# Fitting a nanobody to a helical face of RelE1

The site on the *Brevundimonas* toxin RelE1 posed a problem of mixed chemistry. On this largely helical surface, aliphatic side chains lay among acidic and basic ones, and covering such a patch risks stripping water from charged groups without offering them new partners.

The target sequence was: MNYRVRLLPPARSDLIRVSNFLAEVSPGAALRAADVLDKALRTLAMFPERAPKNRIGGRDMIVRFGQAGYVIRYRVVGADVIVTRIFHTLEDRSA

The starting nanobody was: DVQLQASGGGSVQAGGSLRLSCVASQNVFGDSSSGWYRQVPGSQRERVALIGIYIPALAGSVEGRFTISRDNAKNSIYLQMNNLKPEDSAVYYCRARVKGDYWGQGTQVTVSS

The two are predicted to dock like this:
Amino acid sequence: MNYRVRLLPPARSDLIRVSNFLAEVSPGAALRAADVLDKALRTLAMFPERAPKNRIGGRDMIVRFGQAGYVIRYRVVGADVIVTRIFHTLEDRSA
Amino acid sequence: DVQLQASGGGSVQAGGSLRLSCVASQNVFGDSSSGWYRQVPGSQRERVALIGIYIPALAGSVEGRFTISRDNAKNSIYLQMNNLKPEDSAVYYCRARVKGDYWGQGTQVTVSS
Repeated sequence: MNYRVRLLPPARSDLIRVSNFLAEVSPGAALRAADVLDKALRTLAMFPERAPKNRIGGRDMIVRFGQAGYVIRYRVVGADVIVTRIFHTLEDRSA
Repeated sequence: DVQLQASGGGSVQAGGSLRLSCVASQNVFGDSSSGWYRQVPGSQRERVALIGIYIPALAGSVEGRFTISRDNAKNSIYLQMNNLKPEDSAVYYCRARVKGDYWGQGTQVTVSS
């Protein structure tokens, strides 16, 4: 059974922010990172409970890319996977 | 084996639009790494757009002007190119990376000033 993956407005803004940062330092890598993130979201559509629960009632999926990576923060509600935030692994994730 | 056929190229004046199509012999565009590349003679092929399932990616030079889309029922991907510039002139190739690495034959886009 595939879940419906949806990105909330903060997550869409996060995606733009992390993509713009990478594009400034390595435009070719920005395209590859988008592909890696897209594949991670497809994994969530199939196996949303694979990533460990976080301390705020959701789950954090670690996505490796180069020496660092991304964190996809999401919650599972019924048949939906609701992506709430996307961080670079070196960002402050308190917000 | 998978065959990809690219079409929709042509000659337009700067500021014009073209829509490229890529039709596959099988359903191969479900992978996020499928998309469009372009090449000017004497240069390496450069990535233009990746389709993605959730996150399409566009090269910075075409962001805001080009849009990539997919129609899985027709085994097709498309590249809508608006506000074309002379520097967009190239042969455009579609690519699918599912169980292999497949390329279309290319379609020429020529933008005159």

All structures and outcomes here came from computational prediction, and none was measured at the bench. Residues are numbered sequentially along each chain, not by an antibody scheme. Every substitution was in the nanobody, and each mutant was built on the running best and compared with it.

## The CDR1 and CDR2 loops

A57T, in CDR2, was predicted to weaken binding. Threonine added a hydroxyl and a β-branch to a small side chain, but neither the starting design nor the mutant could be placed reliably on the target, so no contact could be blamed.

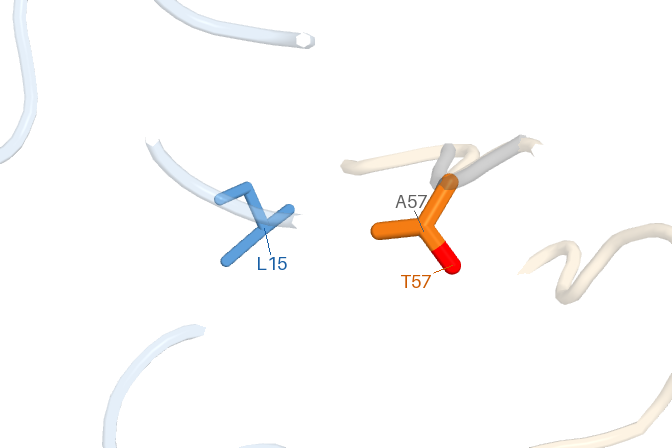
A57T near target L15, with the old binder overlaid on the new pose, the old side chain in gray, the new in orange and target residues in blue. Throughout, dashed lines are the polar contacts of just the one model drawn; only those that persist from model to model count as bonds in the text.

Predicted binding was also weaker with S32Q, in CDR1. A longer amide replaced the short hydroxyl side chain, and the binding geometry remained too uncertain to say why that hurt.

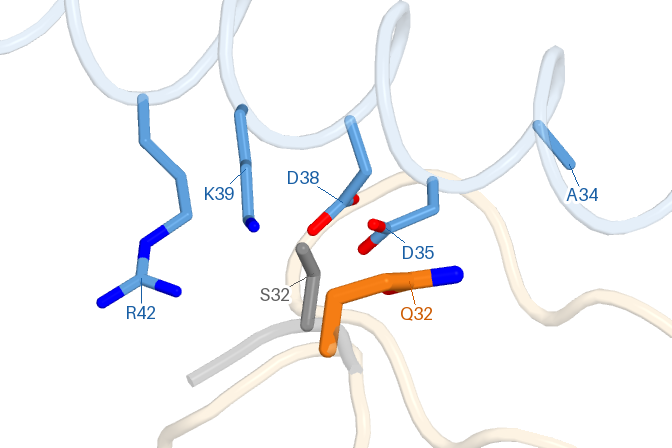
S32Q with target A34, D35, D38, K39 and R42.

Y54K, in CDR2, was predicted to be deleterious. It traded an aromatic ring for a flexible cation, again without a dependable model of the complex.

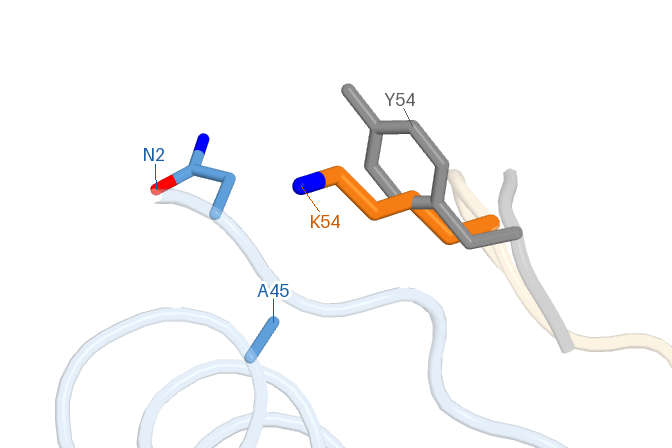
Y54K with target N2 and A45, the old binder overlaid on the new pose.

Together, Y54I and I55L were predicted to impair binding. This stretch of CDR2 stayed hydrophobic but changed shape. Its placement was unresolved, and the two effects could not be separated.

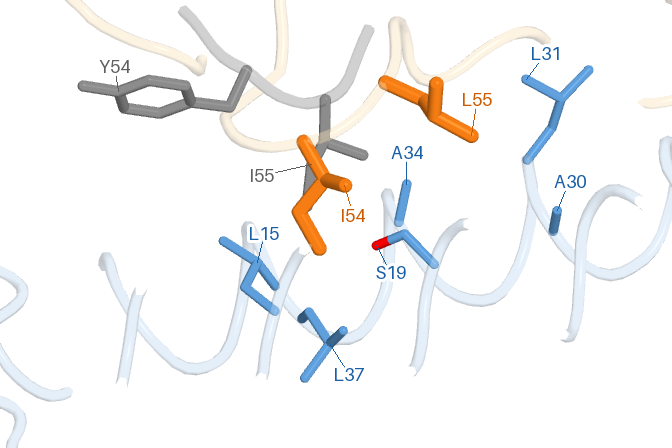
Y54I and I55L with target L15, S19, A30, L31, A34 and L37, the old binder overlaid on the new pose.

Pairing S32K in CDR1 with A59Y in CDR2 gave weaker predicted binding. The mutant gained a positive charge and a large ring but no trustworthy contacts to interpret, and the starting design remained the running best.

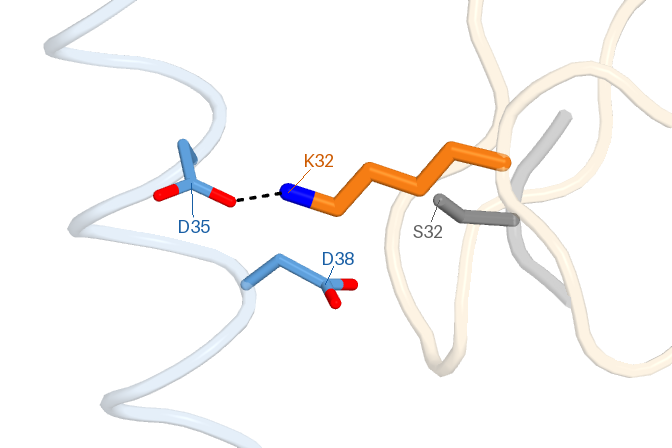
S32K with target D35 and D38, the old binder overlaid on the new pose.

## CDR3 and the target's charged residues

R97E, in CDR3, was predicted to improve binding and was carried forward. With arginine the nanobody had no well-defined placement, whereas with glutamate it adopted one. Oddly, E97 lay close to target D35, a like charge that should repel it. Reversing the charge may have suited a helix that also carried target K39 and R42, but the approach to D35 did not itself explain the gain.

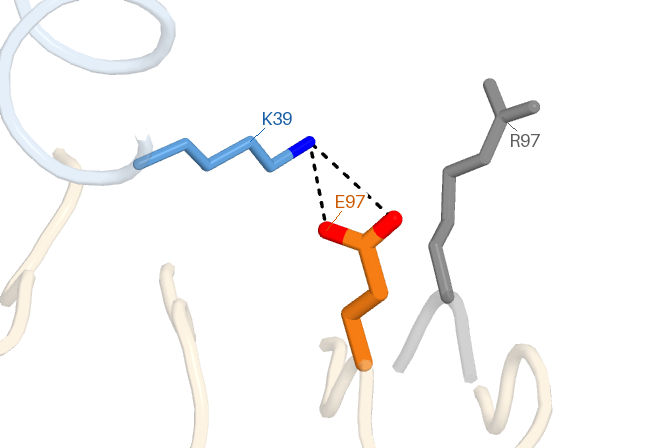
R97E with target K39.

## CDR2 along the target helix

The CDR2 pair I53V and L58I was predicted to strengthen binding greatly, and both substitutions joined the running best. Like the isoleucine before it, V53 hydrogen-bonded through its backbone to target D38 and rested against target R42. Residue 58 only grazed target L31 in either form. These unchanged contacts left the large gain unexplained. Trimming one side chain and moving the branch of another may have settled the loop, but neither could be credited alone.

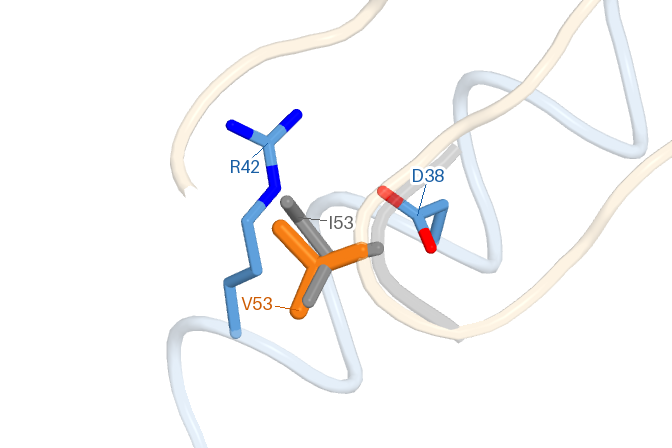
I53V with target D38 and R42.

With I55K, predicted binding was much weaker. I55 had nestled among target L15, A34, L37, D38 and L41, its backbone hydrogen-bonded to D38, and the lysine mutant could no longer be placed with confidence. The likely cost was putting a charged amine into a mostly aliphatic patch, for which the nearby aspartate apparently did not compensate.

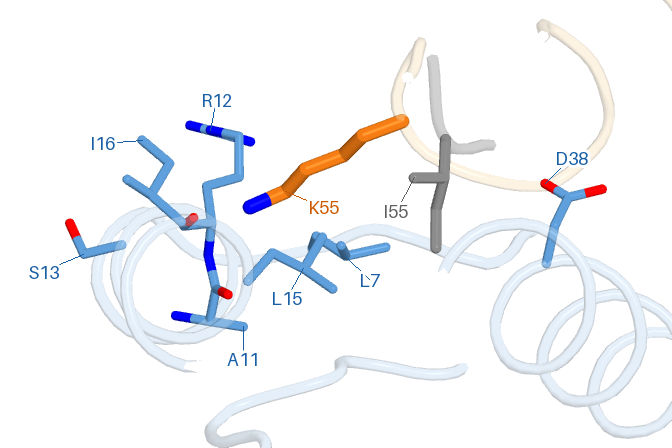
I55K overlaid on the earlier design's pose, with target L7, A11, R12, S13, L15, I16 and D38.

A57L was predicted to be strongly deleterious. Alanine had only brushed target L31 and A34, and leucine packed against both, but binder L50 lost its contact with target A34. The larger side chain probably made its own contacts at the expense of the surrounding fit.

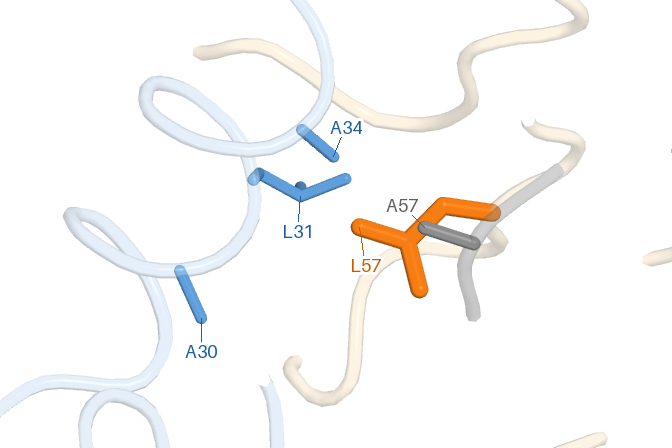
A57L with target A30, L31 and A34.

## The loops around target R42

The CDR1 substitutions D31W and S32W were together predicted to impair binding severely. Both original residues had made glancing contact with target R42. Despite their size, W31 found no consistent partner and W32 still only skimmed that arginine. Binder L50 gained contact with target L31, but a salt bridge that binder E97 made to target K39 in the running best was lost. The rings seemed to disturb the interface without adding useful packing.

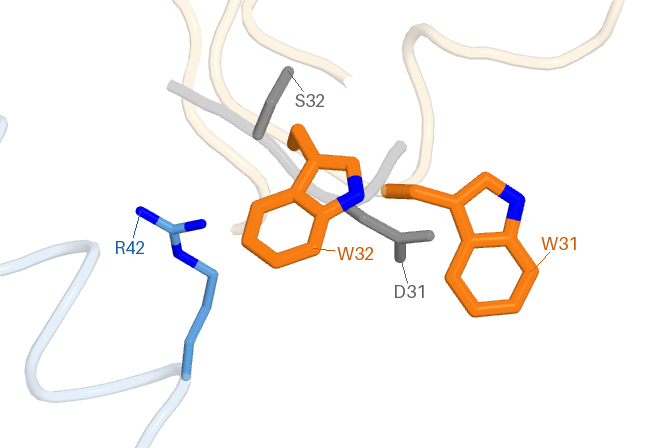
D31W and S32W with target R42.

Y54L made predicted binding far weaker. The tyrosine had lain against target V5, L41 and R42, with a backbone hydrogen bond to target D38, and with leucine the complex became uncertain. Hydrophobicity alone was apparently insufficient. A long, flat ring can cover aliphatic residues and lie along an arginine in a way that leucine cannot.

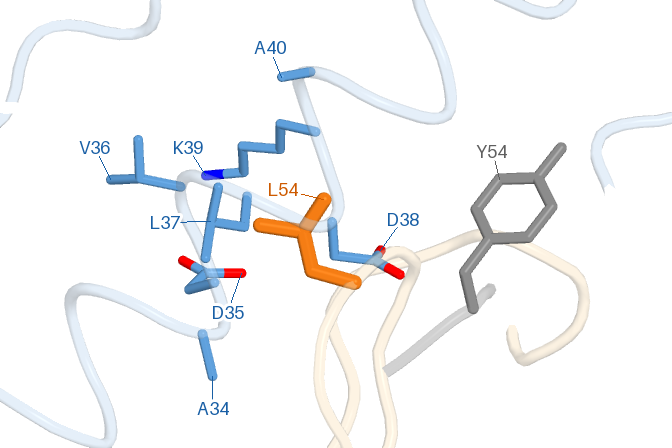
Y54L overlaid on the earlier design's pose, with target residues A34 through A40.

S32P was predicted to weaken binding sharply. Proline packed more fully against target R42 than serine had, but binder S33 lost its hydrogen bond to target D35, and binder L50 came away from target A34 and D35. Proline restricts the backbone and removes its amide hydrogen, so it plausibly pulled the neighbouring serine out of position.

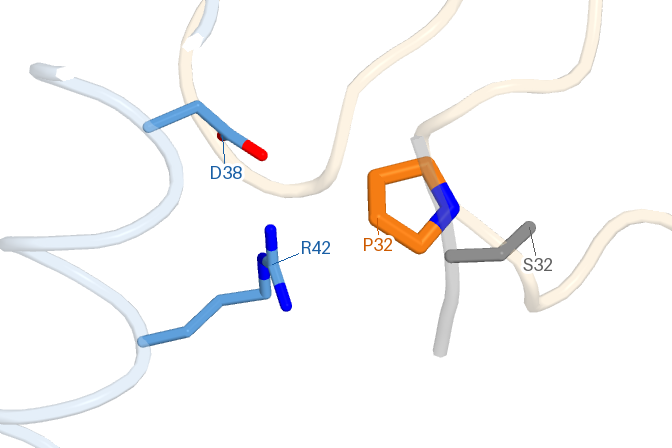
S32P with target D38 and R42.

## The CDR3 edge

E97P was predicted to be highly deleterious. Although close to target D35, the glutamate had formed a salt bridge with target K39. Proline made no lasting target contact, and binder L50 again lost its packing on target A34 and D35. Any relief from repulsion was presumably outweighed by the lost ion pair, a distorted loop, or both.

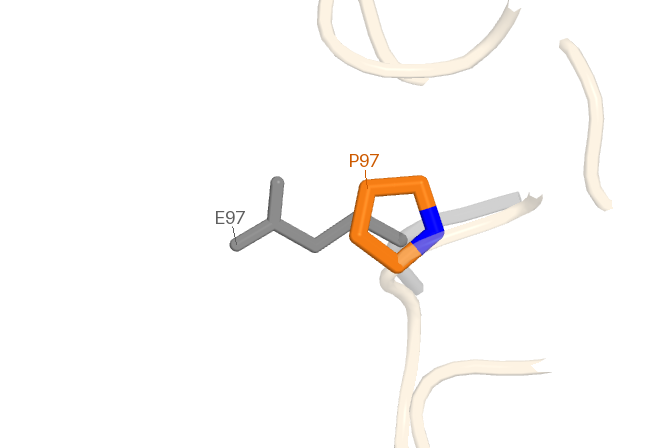
E97P, with the old binder overlaid on the new pose and no target residue near enough to draw.

## CDR2 and the patch around target L41

Predicted binding was much weaker with I55G. Glycine removed the whole side chain that had contacted target L15, A34, L37, D38 and L41, and no reliable placement remained. Its backbone could in principle still have bonded to target D38, which suggested that hydrophobic filling, and perhaps loop stiffness, held this segment in place.

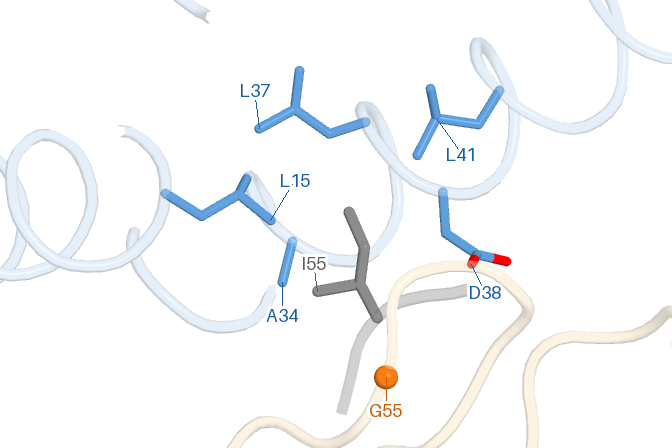
I55G overlaid on the earlier design's pose, with target L15, A34, L37, D38 and L41.

At the same position, I55F was predicted to impair binding, though less severely. Phenylalanine kept the backbone bond to target D38 and the packing on target L15, A34, L37 and D38, but touched target S19 in place of L41. Binder I58 also settled against target L31. The patch appeared to tolerate a ring better than a charge or a cavity, while favoring isoleucine's compact shape.

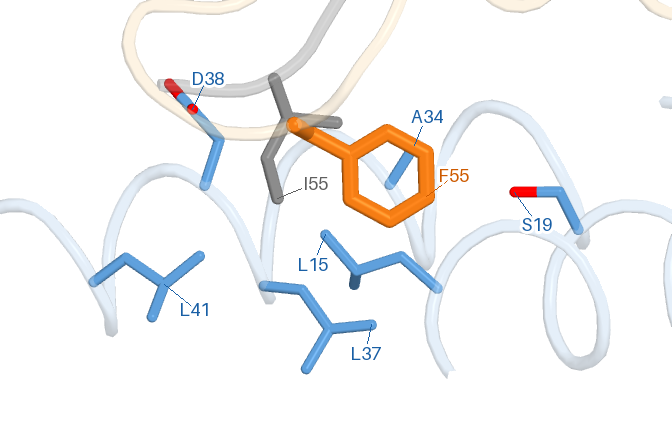
I55F with target L15, S19, A34, L37, D38 and L41.

Y54F was predicted to weaken binding. The ring still met target V5, L41 and R42, the backbone bond to target D38 survived, and binder L50 gained contact with target L31. The contacts therefore did not reveal what the hydroxyl had contributed. The penalty was smaller than for leucine, consistent with the ring doing much of the work.

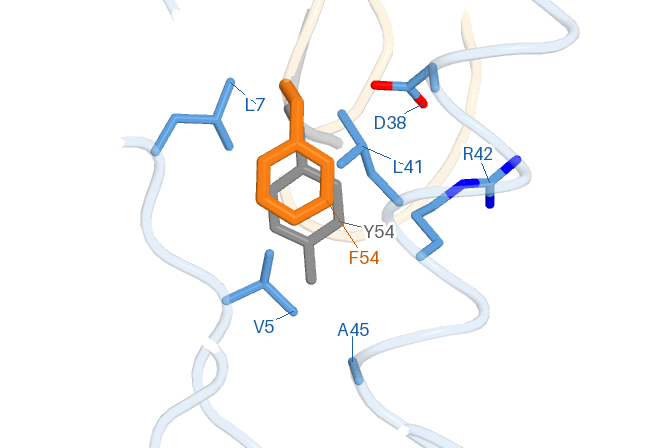
Y54F with target V5, L7, D38, L41, R42 and A45.

## The surface facing target D35 and D38

L50Y, in CDR2, was predicted to be beneficial, and this mutant became the running best. Leucine had packed against target A34 and D35. Tyrosine kept both contacts, reached target L31 and hydrogen-bonded to D35. Elsewhere, binder S33 gained a hydrogen bond to target R42 and binder Y54 packed against target D38, while the salt bridge from binder E97 to target K39 was lost. Tyrosine probably suited this mixed surface by offering both a ring for the aliphatic residues and a donor for the carboxylate.

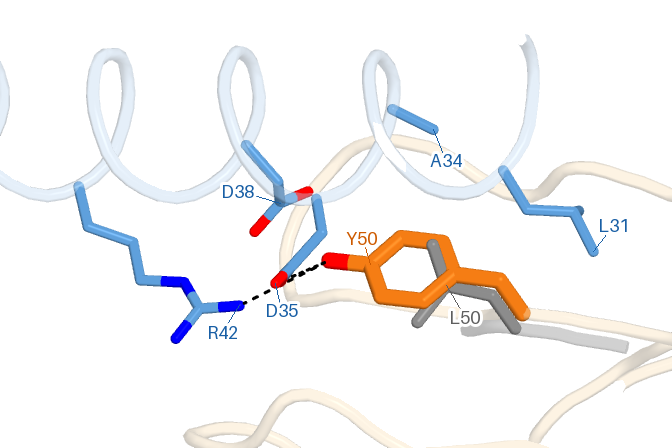
L50Y with target L31, A34, D35, D38 and R42.

Combining S33W in CDR1 with G52L in CDR2 made predicted binding far weaker. S33 had hydrogen-bonded to target D35 and R42, and G52 had lightly touched target D38 and R42. With both enlarged, the nanobody had no dependable position on the target. Lost hydrogen bonds and crowding against the helix were both plausible causes, but neither substitution was tested alone.

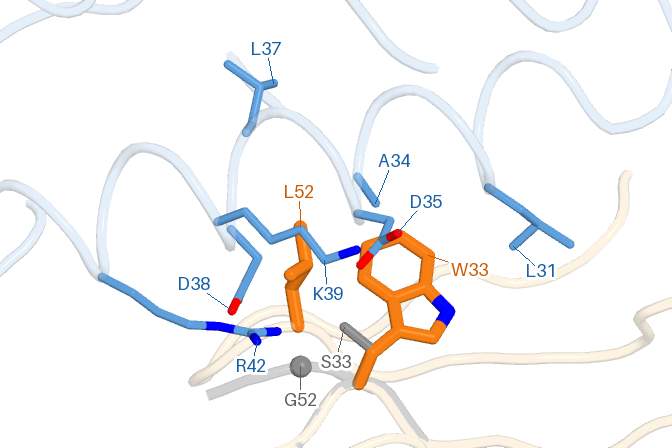
S33W and G52L overlaid on the earlier design's pose, with target L31, A34, D35, L37, D38, K39 and R42.

## The assembled interface

The best design overall carried L50Y, I53V, L58I and R97E. Its predicted binding was far stronger than that of the starting nanobody, and its interface was modelled with confidence.

Its sequence was: DVQLQASGGGSVQAGGSLRLSCVASQNVFGDSSSGWYRQVPGSQRERVAYIGVYIPAIAGSVEGRFTISRDNAKNSIYLQMNNLKPEDSAVYYCRAEVKGDYWGQGTQVTVSS

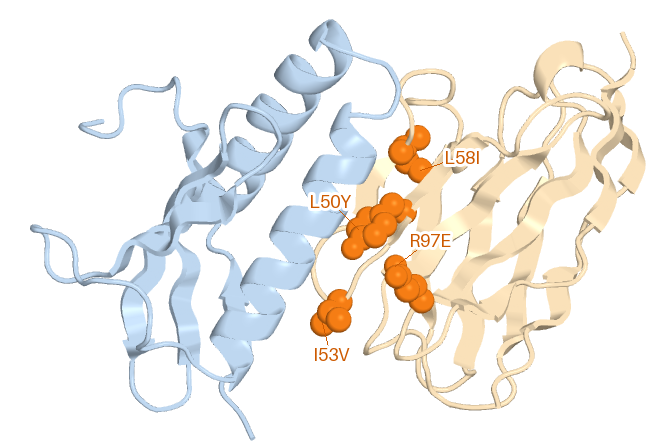
The whole final complex, with the target in pale blue, the binder in pale orange and the side chains that differ from the start as orange spheres.

The predictions favored an interface carried by CDR2, with the backbones of binder V53, Y54 and I55 all hydrogen-bonded to target D38. Binder position 55 did best with a branched aliphatic side chain, isoleucine, among target L15, A34, L37 and L41. Position 54 called for an aromatic ring, preferably tyrosine, against target V5, L41 and R42. Another tyrosine at binder position 50 covered target L31 and A34 while bonding to D35. Binder V53 and I58 were supported only as a pair.

Around this core, the favored design kept a small polar serine at position 33 between target D35 and R42, while binder A57 and framework R47 rested on target L31. Glutamate was preferred to arginine or proline at binder position 97, although its salt bridge did not persist in the best design.

The predictions argued against putting a charge, glycine or phenylalanine at binder position 55, removing the ring or hydroxyl at 54, enlarging A57 or replacing S32. They also disfavored bulky pairs at positions 31 and 32 or at 33 and 52. Added bulk was favored at position 50, where it brought both hydrophobic packing and a partner for a charged group on the target.